Nanobody design against a Streptomyces DUF4873 domain-containing protein

The target, a DUF4873 domain-containing protein from Streptomyces: MGNTYRGWATVIADGTGTAVEADLYAIQEKGRLSAWHGSLHTGAGASRWAVRGKTLDLRLPNGRQGECVITKVFPETGRAEVTGNGPVPFGSEHER

The starting nanobody, numbered sequentially along its chain: EVQLVESGGGLVQPGGSLRLSCAASGFTISSYQMAWYRQAPGKGRELVAGIDRADDTAYADSVKGRFTISRDNAKNTLYLQMNSLRPEDTAVYYCAANTGDGGSGRSIFKYWGQGTLVTVSS

Predicted starting complex, target first:
């Protein structure tokens, strides 16, 4: 569906990009596409960006980008949950 | 049938270089997101580098500036050029393909090779 993204992405922190696995989804509220969420996974070792409350830029392939905040960190699995801070950066509206 | 076969691993001293290859069959590598992963002893699998259909690339922070992902579409082969190798790069390296259907597993990458071992040791 155009409301999900599963693939690699780049977390931009302090001008430095780090590759992550991204599993993202958007939700529609009251007829509006308003929110997106998901998880990021870097594999081994937490990085400096994986801090609860930190705001990140997330770059997707083909020039797509969005801003998100880390809401939870799972150090044992190397995962972070995120919530988007603005327009959904994936889906068909960004393919033009 | 989709297959990914890695090669090029071996023992190398710190500061050395290796080039890994991933020969793909059963699909065209330019049509999908491709990635290299690695798994060190006692650690989870980590994404090392990715390349998409438009040749946008991404790298783990730990390898940026040292590793380069590329592909040769005529040979249907994905590459990982590894320069300035360090002991912490020691791992089994896997080639992976994301076909978009997700498969039956929990990974975003459905197809995986069996891996090639890289050991960086003096």
């Amino acid at each position: 569906m155009g409301n999900t993204y599963r693939g690699w992405a780049t977390v931009i922190a302090d001008g430095t990009g780090t590759a992550v696995e991204a599993d993202l989804y958007a939700i529609q509220e009251k007829g509006r596409l308003s929110a997106w969420h998901g998880s990021l996974h870097t594999g081994a070792g937490a990085s400096r960006w994986a801090v609860r409350g930190k705001t990140l830029d997330l770059r997707l392939p083909n020039g797509r980008q969005g801003e998100c905040v880390i809401t939870k960190v799972f150090p044992e699995t190397g995962r972070a949950e995120v919530t988007g801070n603005g327009p959904v950066p994936f889906g068909s509206e960004h393919e033009r | 049938e989709v297959q990914l076969v890695e090669s090029g691993g071996g023992l190398v001293q710190p500061g050395g270089s290796l080039r890994l290859s991933c020969a793909a069959s059963g699909f065209t590598i330019s049509s999908y997101q491709m990635a290299w992963y690695r798994q060190a002893p006692g650690k989870g699998r980590e994404l090392v580098a990715g390349i998409d259909r438009a040749d946008d690339t991404a790298y783990a922070d730990s390898v940026k500036g040292r590793f380069t992902i590329s592909r040769d579409n005529a040979k249907n082969t994905l590459y990982l050029q590894m320069n300035s190798l360090r002991p912490e790069d020691t791992a089994v390296y896997y080639c992976a393909a994301n076909t978009g259907d997700g498969g039956s597993g929990r990974s975003i990458f459905k197809y995986w090779g069996q891996g090639t071992l890289v050991t960086v040791s003096s």

All structures and binding effects described here are computed predictions, not experimental measurements.

The first variant applies Ala58Thr + Tyr59Arg + Ile108Leu to the starting nanobody, which serves as the template, the best design so far. In CDR2, Ala58 rests against target Trp8 and Ala19, and Tyr59 shares a backbone hydrogen bond with that alanine. In CDR3, Ile108 lies against target Arg6, Gly7 and Glu21. Predicted binding is weaker. No reliable bound arrangement emerges, and the loss cannot be assigned to any one change.

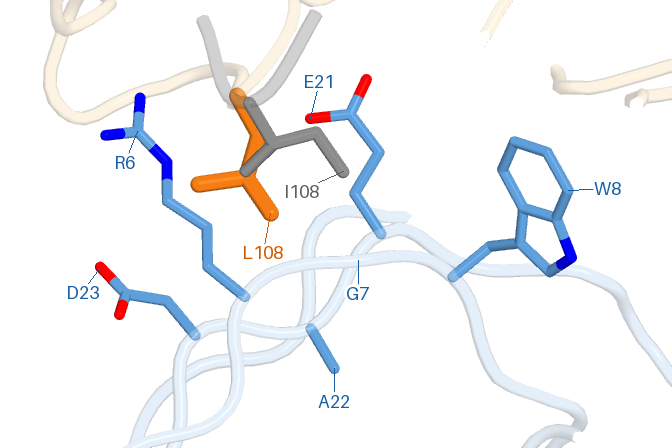
Ile108Leu, with the old side chain in gray, the new one in orange, and target residues including Arg6, Gly7 and Glu21 in blue. Here and below, any dashes link polar atoms that lie close in one sampled model; the text goes by what most predictions agree on, which may be fewer bonds.

Gly50Ser + Asp52Glu + Asp56Trp enlarges three CDR2 residues. Gly50 only grazes target Trp8, Asp52 sits against target Trp8 and Pro61, and Asp56 hydrogen-bonds to the backbone of target Asn62. The modelled interaction gets weaker, and the nanobody's placement becomes uncertain. Crowding is one possible cause; another is that tryptophan cannot accept a hydrogen bond as aspartate does.

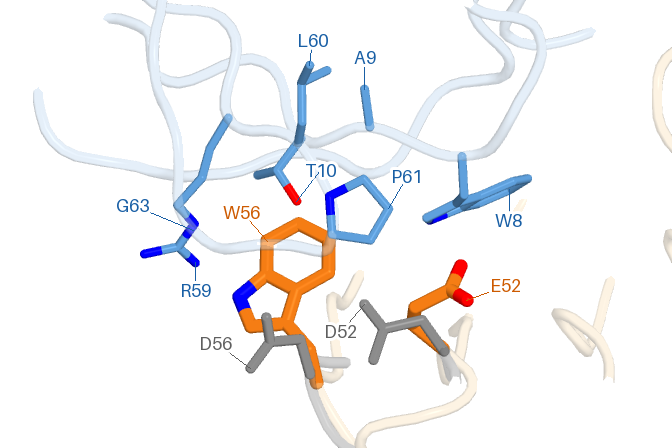
Asp56Trp and Asp52Glu near target Trp8, Arg59 and Pro61.

Asn98Ser shortens a CDR3 side chain that hydrogen-bonds to the backbone of target Arg6. This change alone makes predicted binding weaker. The complex is too uncertain to read contacts from, but serine may be too short to reach the target strand as the amide does.

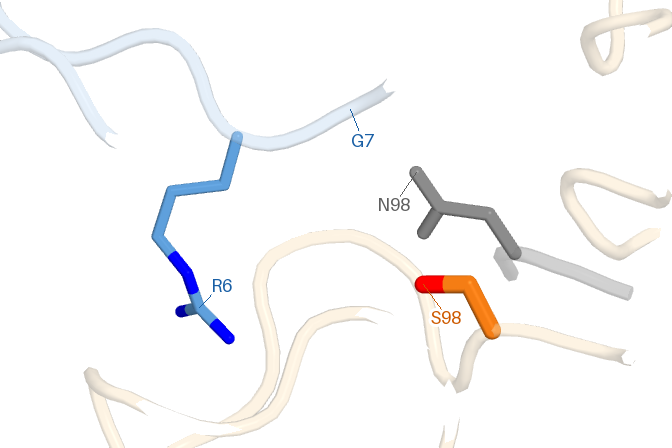
Asn98Ser beside target Arg6 and Gly7.

Gly50Leu + Gly102Arg + Ser107Gly alters three lightly engaged positions: Gly50 is near target Trp8, while Gly102 and Ser107 in CDR3 brush target Arg6. The result is a weaker modelled interaction, with no dependable geometry. Leucine may crowd the target tryptophan, and the added arginine may be repelled by target Arg6, but these effects are not separated.

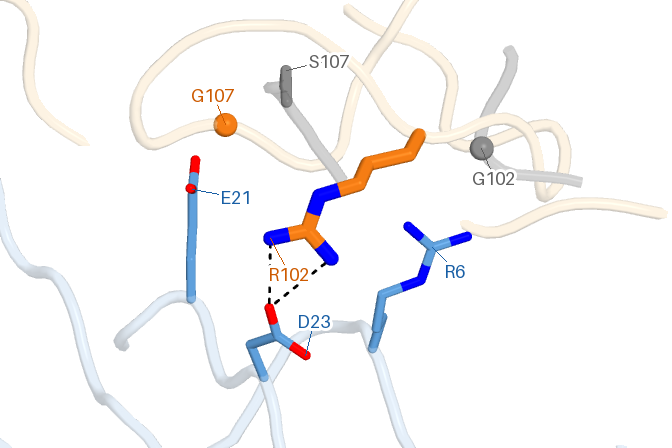
Gly102Arg and Ser107Gly with target Arg6, Glu21 and Asp23.

Gln33Tyr + Gly50Thr + Asp56His reaches into CDR1, where Gln33 hydrogen-bonds to target Tyr5 and leans on target Trp8. It also replaces the glycine beside that tryptophan and the aspartate bonded to target Asn62. Predicted binding comes out weaker, and the nanobody has no well-defined position. All three replacements add bulk, which this patch may be unable to accommodate.

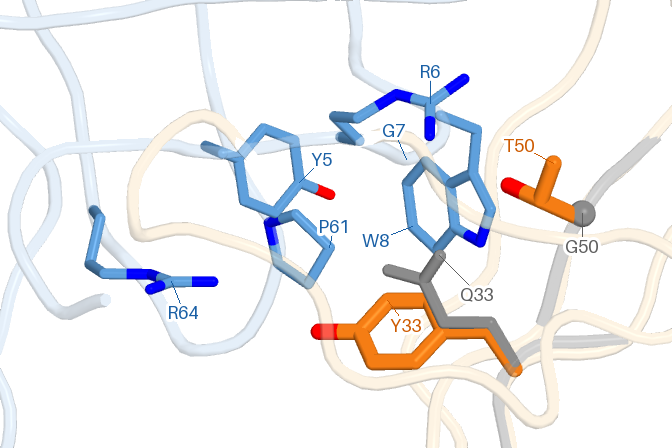
Gln33Tyr and Gly50Thr, overlaid on the template's pose, near target Tyr5, Trp8 and Pro61.

Gly50Glu changes only the CDR2 glycine that skims target Trp8. The modelled interaction weakens, leaving no trustworthy contacts to inspect. Because neutral replacements here also appear in weaker variants, lack of room is a more general explanation than charge. A glycine that makes little contact can still matter by leaving space for a large target side chain.

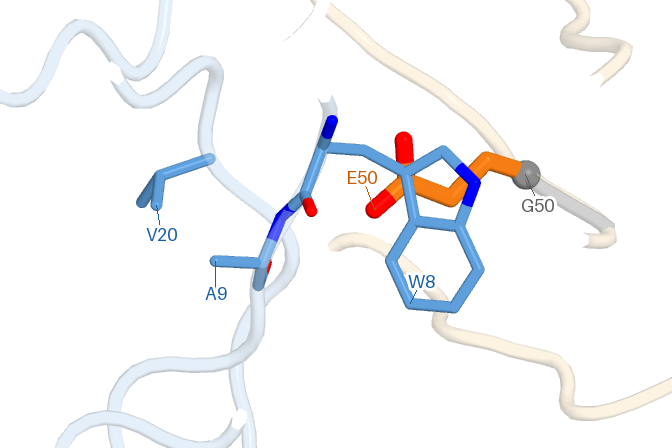
Gly50Glu, placed on the template's pose, with target Trp8, Ala9 and Val20.

In Met34Val + Gly50Asp + Asp56Tyr, the old CDR1 methionine and CDR2 glycine both have marginal contact with target Trp8, and the old aspartate bonds to the backbone of target Asn62. Binding is predicted to be weaker, and the docking is unresolved. The changes at binder positions 50 and 56 could each account for this, so little can be concluded about Met34.

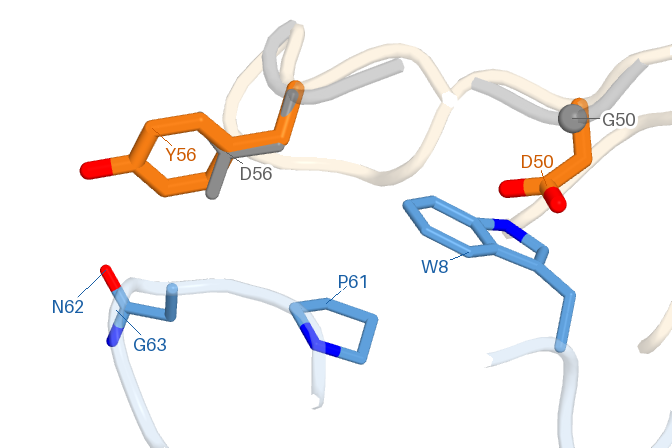
Asp56Tyr and Gly50Asp, superimposed on the template's pose, near target Trp8, Pro61 and Asn62.

Tyr59His puts a smaller ring on the CDR2 residue whose backbone pairs with that of target Ala19. Predicted binding is about the same, and the template keeps its tyrosine. His59 makes the same hydrogen bond, which probably explains the tolerance, since a bond between main chains needs no particular side chain.

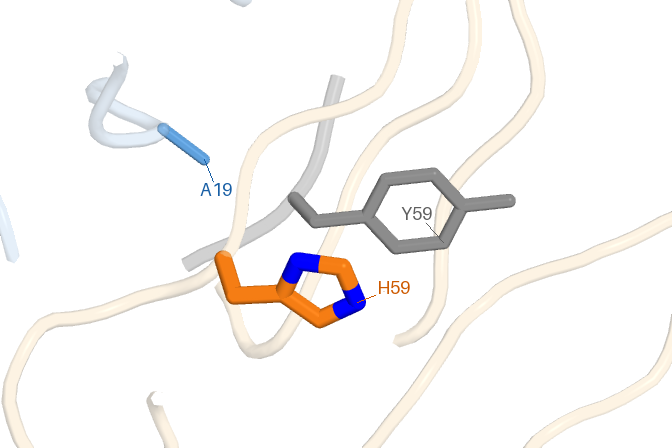
Tyr59His next to target Ala19.

Gln33Tyr, now on its own, replaces the CDR1 amide that bonds to target Tyr5 and lies against target Trp8. The modelled interaction gets weaker, with no convincing bound structure. A rigid aromatic ring probably fits less well here than a slender glutamine, which can bend to place its hydrogen-bonding groups.

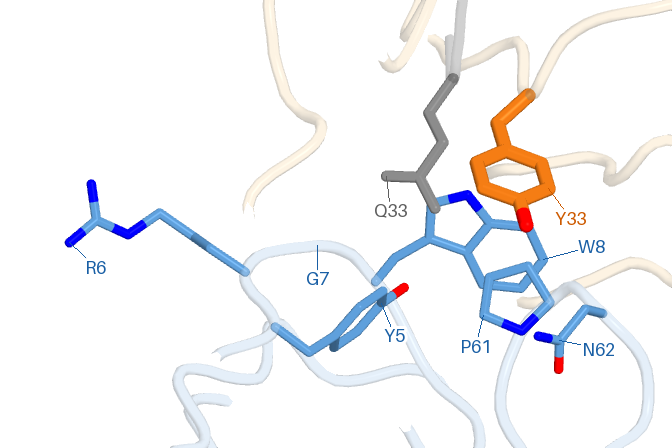
Gln33Tyr among target Tyr5, Arg6, Gly7 and Trp8.

Asp52Ile + Asp56Leu + Tyr59Arg removes two negative charges from CDR2 and adds a positive one. Asp52 contacts target Trp8 and Pro61, while Asp56 and Tyr59 bond to the target backbone at Asn62 and Ala19, respectively. Predicted binding is weaker, and the complex is poorly defined. Leucine cannot make the side-chain hydrogen bond of Asp56, though the other changes may also contribute.

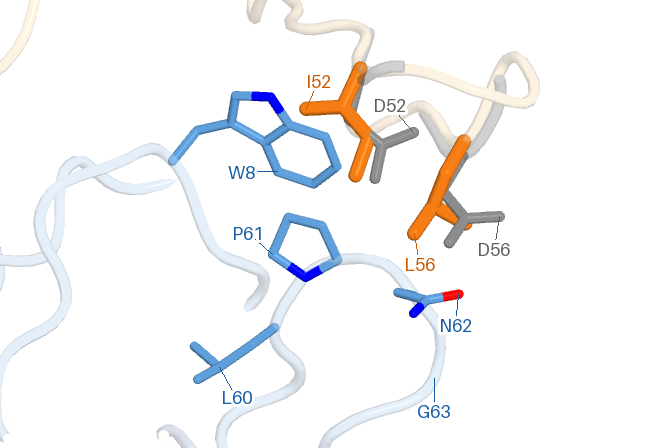
Asp52Ile and Asp56Leu, laid onto the template's pose, with target Trp8, Pro61 and Asn62.

Gln33Ser + Asp56Leu + Thr57Ile replaces the binder's hydrogen-bond partners for target Tyr5 and Asn62, along with a CDR2 threonine that just reaches target Trp8. The modelled interaction is again weaker. No placement is reliable, but shortening one polar side chain and making another nonpolar could remove two anchors at once.

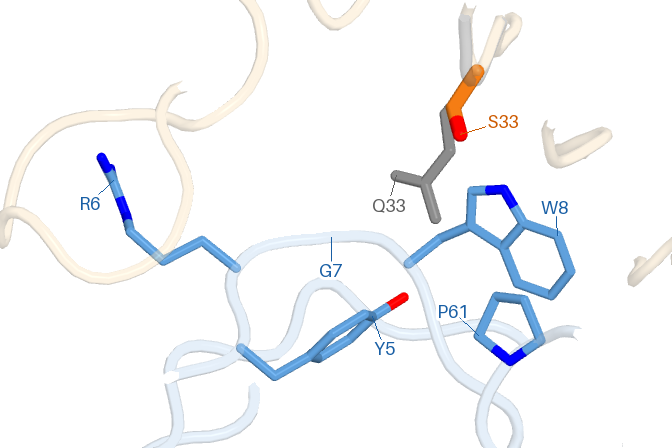
Gln33Ser, overlaid on the template's pose, beside target Tyr5, Trp8 and Pro61.

Asn98Gln lengthens by one carbon the CDR3 amide that bonds to the backbone of target Arg6. Predicted binding is essentially unchanged, so the template stays as it is. Gln98 keeps the bond while the nanobody shifts. Binder Gln33 gains contact with target Pro61, and framework Leu47 with target Trp8. Binder Ala58 trades target Trp8 for Thr10, and binder Ile108 leaves target Gly7. Taken with the serine result, this suggests that the template needs enough reach at position 98 to bond to the strand.

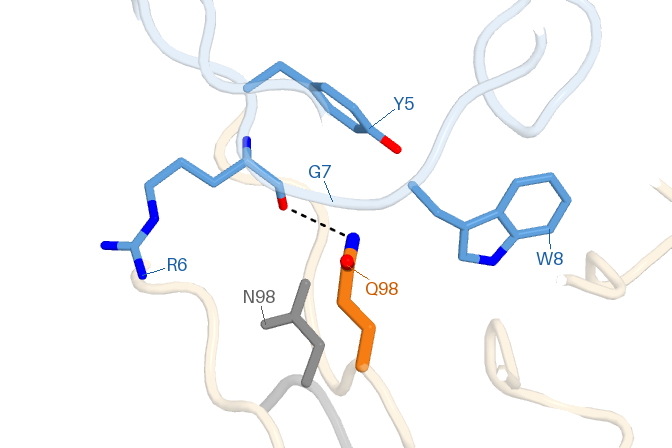
Asn98Gln along target Tyr5, Arg6, Gly7 and Trp8.

Gly50Met + Gly102Asp + Ile108His adds side chains to the glycines near target Trp8 and Arg6, and replaces the isoleucine lying across target Arg6, Gly7 and Glu21. The modelled interaction becomes weaker, without a clear binding geometry. Filling the space at binder position 50 is again a possible cause, as is exchanging a hydrocarbon contact for a polar ring.

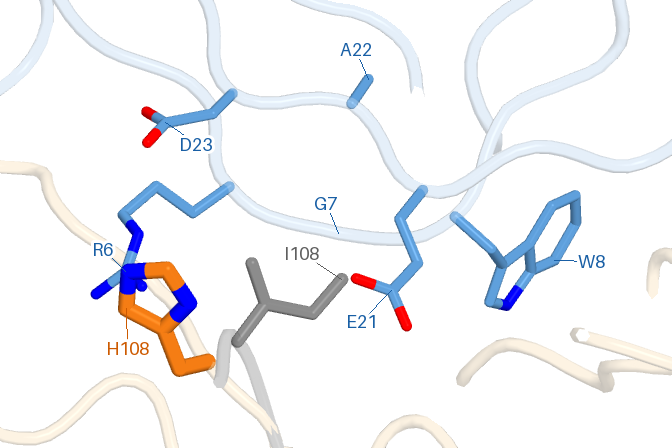
Ile108His, set on the template's pose, with target Arg6, Gly7 and Glu21.

Thr99Pro + Gly103Tyr + Ser107Tyr is confined to CDR3. Thr99 and Gly103 have no consistent contact with the target, and Ser107 only brushes target Arg6. Predicted binding is stronger, and this variant becomes the template. The new side chains themselves touch little: Pro99 has no steady partner, and both tyrosines merely graze target Arg6. Elsewhere, the backbone of binder Gly105 gains a hydrogen bond to that arginine, while binder Gln33 loses its packing against target Trp8. Adding a proline and removing a glycine both restrict a backbone, so the loop may be settling into a more suitable shape, although no single change can be credited.

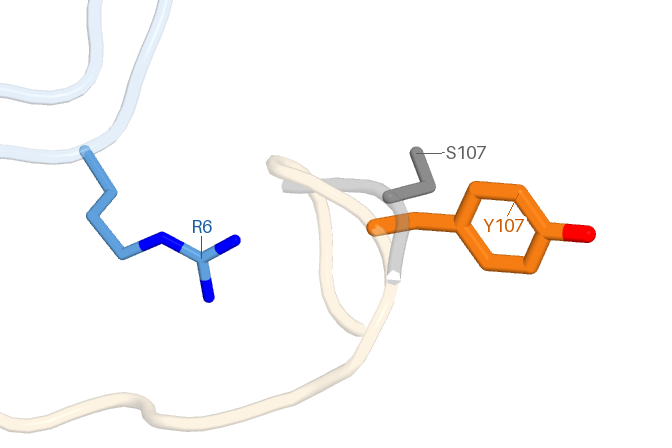
Ser107Tyr beside target Arg6.

Tyr103Glu puts an acid in place of the new CDR3 tyrosine, which lightly touches target Arg6. Against the updated template, the modelled interaction gets weaker, and the tyrosine stays. The prediction offers no dependable structure to explain the loss. A nearby arginine is apparently not enough to make glutamate useful in this version of the loop.

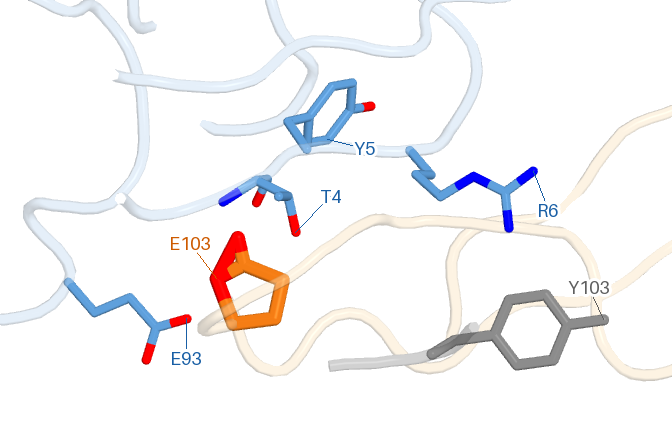
Tyr103Glu, superimposed on the template's pose, near target Thr4, Tyr5, Arg6 and Glu93.

Asp52Ile + Ser104Gly + Gly105Ser combines changes in two loops. In CDR2, Asp52 lies against target Trp8 and Pro61; in CDR3, Ser104 skims target Arg6 and Gly105 bonds to it through the binder's backbone. The modelled interaction gets stronger, and all three changes enter the template. Ile52 and Ser105 keep their predecessors' contacts, while binder Gly104 and Gly102 now form main-chain hydrogen bonds with target Thr4 and Arg6, respectively. Binder Arg53 and Asp101 gain hydrogen bonds to target Asn62, and binder Asn98 loses its bond to target Arg6.

Isoleucine plausibly suits the tryptophan and proline rings better than a carboxylate does, and moving the glycine may let CDR3 turn to follow the target strand. Neither effect is isolated, and Asp52Ile also appears in an earlier variant with weaker predicted binding.

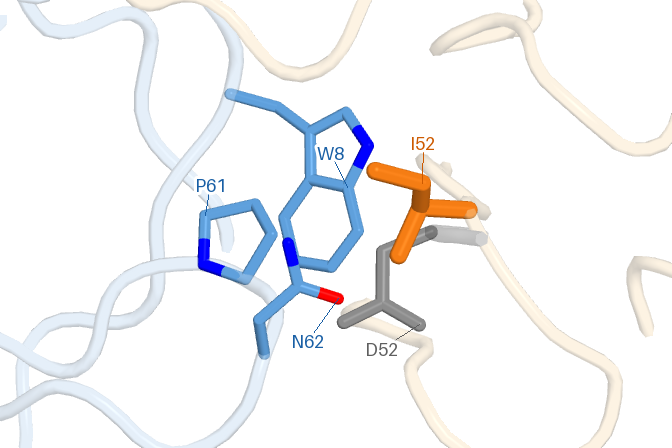
Asp52Ile with target Trp8, Pro61 and Asn62.

Tyr103Glu is applied to this template, in which the tyrosine now rests against target Phe90 and Gly91. Predicted binding is stronger, and the change is carried forward. Glu103 keeps both contacts, adds a hydrogen bond to the backbone of target Gly91, and forms a salt bridge with target Arg64. Binder Gln33 also gains a hydrogen bond to target Trp8, and binder Phe109 comes to lie against the same residue. The same change thus has opposite effects in two templates, probably because only the rearranged loop holds the carboxylate within reach of a positive charge and a backbone donor.

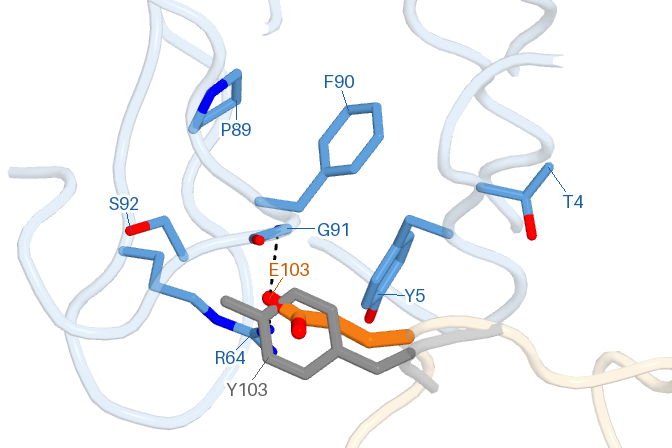
Tyr103Glu among target Arg64, Phe90 and Gly91.

The best design overall carries Asp52Ile + Thr99Pro + Gly103Glu + Ser104Gly + Gly105Ser + Ser107Tyr. Its predicted binding is far stronger than that of the starting nanobody, although confidence in the modelled interface is only moderate.

Its sequence is: EVQLVESGGGLVQPGGSLRLSCAASGFTISSYQMAWYRQAPGKGRELVAGIIRADDTAYADSVKGRFTISRDNAKNTLYLQMNSLRPEDTAVYYCAANPGDGEGSRYIFKYWGQGTLVTVSS

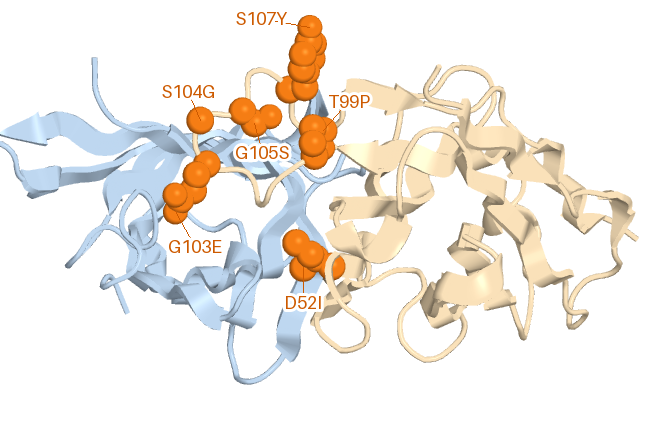
The whole final complex, with the target in pale blue, the binder in pale orange, and side chains that differ from the start as orange spheres.

The predictions favor a binder that fits closely around target Trp8 without crowding it. In the best design, binder Gln33 supplies a flexible amide for hydrogen bonding, while Ile52, Ala58 and Phe109 supply nonpolar surface. Tyrosine at binder position 33 is disfavored, and position 50 is best left as glycine: every variant with a side chain there has weaker predicted binding, though only glutamate is tested alone.

In CDR3, the predictions favor a backbone that can hydrogen-bond to target Thr4 and Arg6, here through Gly102, Gly104 and Ser105, with Ile108 packed alongside. Pro99 and Tyr107 may help shape the loop. An acid at binder position 103 is favored once the loop brings it near target Arg64 and Gly91, and binder Asp101 forms a salt bridge with the same arginine. At binder position 98, either amide serves in the starting loop, whereas serine is disfavored.

Around this core, the modelled interface uses polar side chains: binder Arg53 and Asp56 bond to target Asn62, and framework Tyr37, Asp61 and Lys64 bond to target Glu21, Thr18 and Gly17, respectively. Framework Glu46 lies against target Gly43 and Ala44, and framework Leu47 against target Ala19 and Val20. Binder position 59 works through its backbone and tolerates histidine. The framework contacts are untested, and Asp56 is replaced only in combinations, all predicted weaker, so keeping them is the cautious choice. Overall, the predictions favor preserving these anchors, leaving room for target Trp8, and placing charge only where the loop can deliver it to a partner.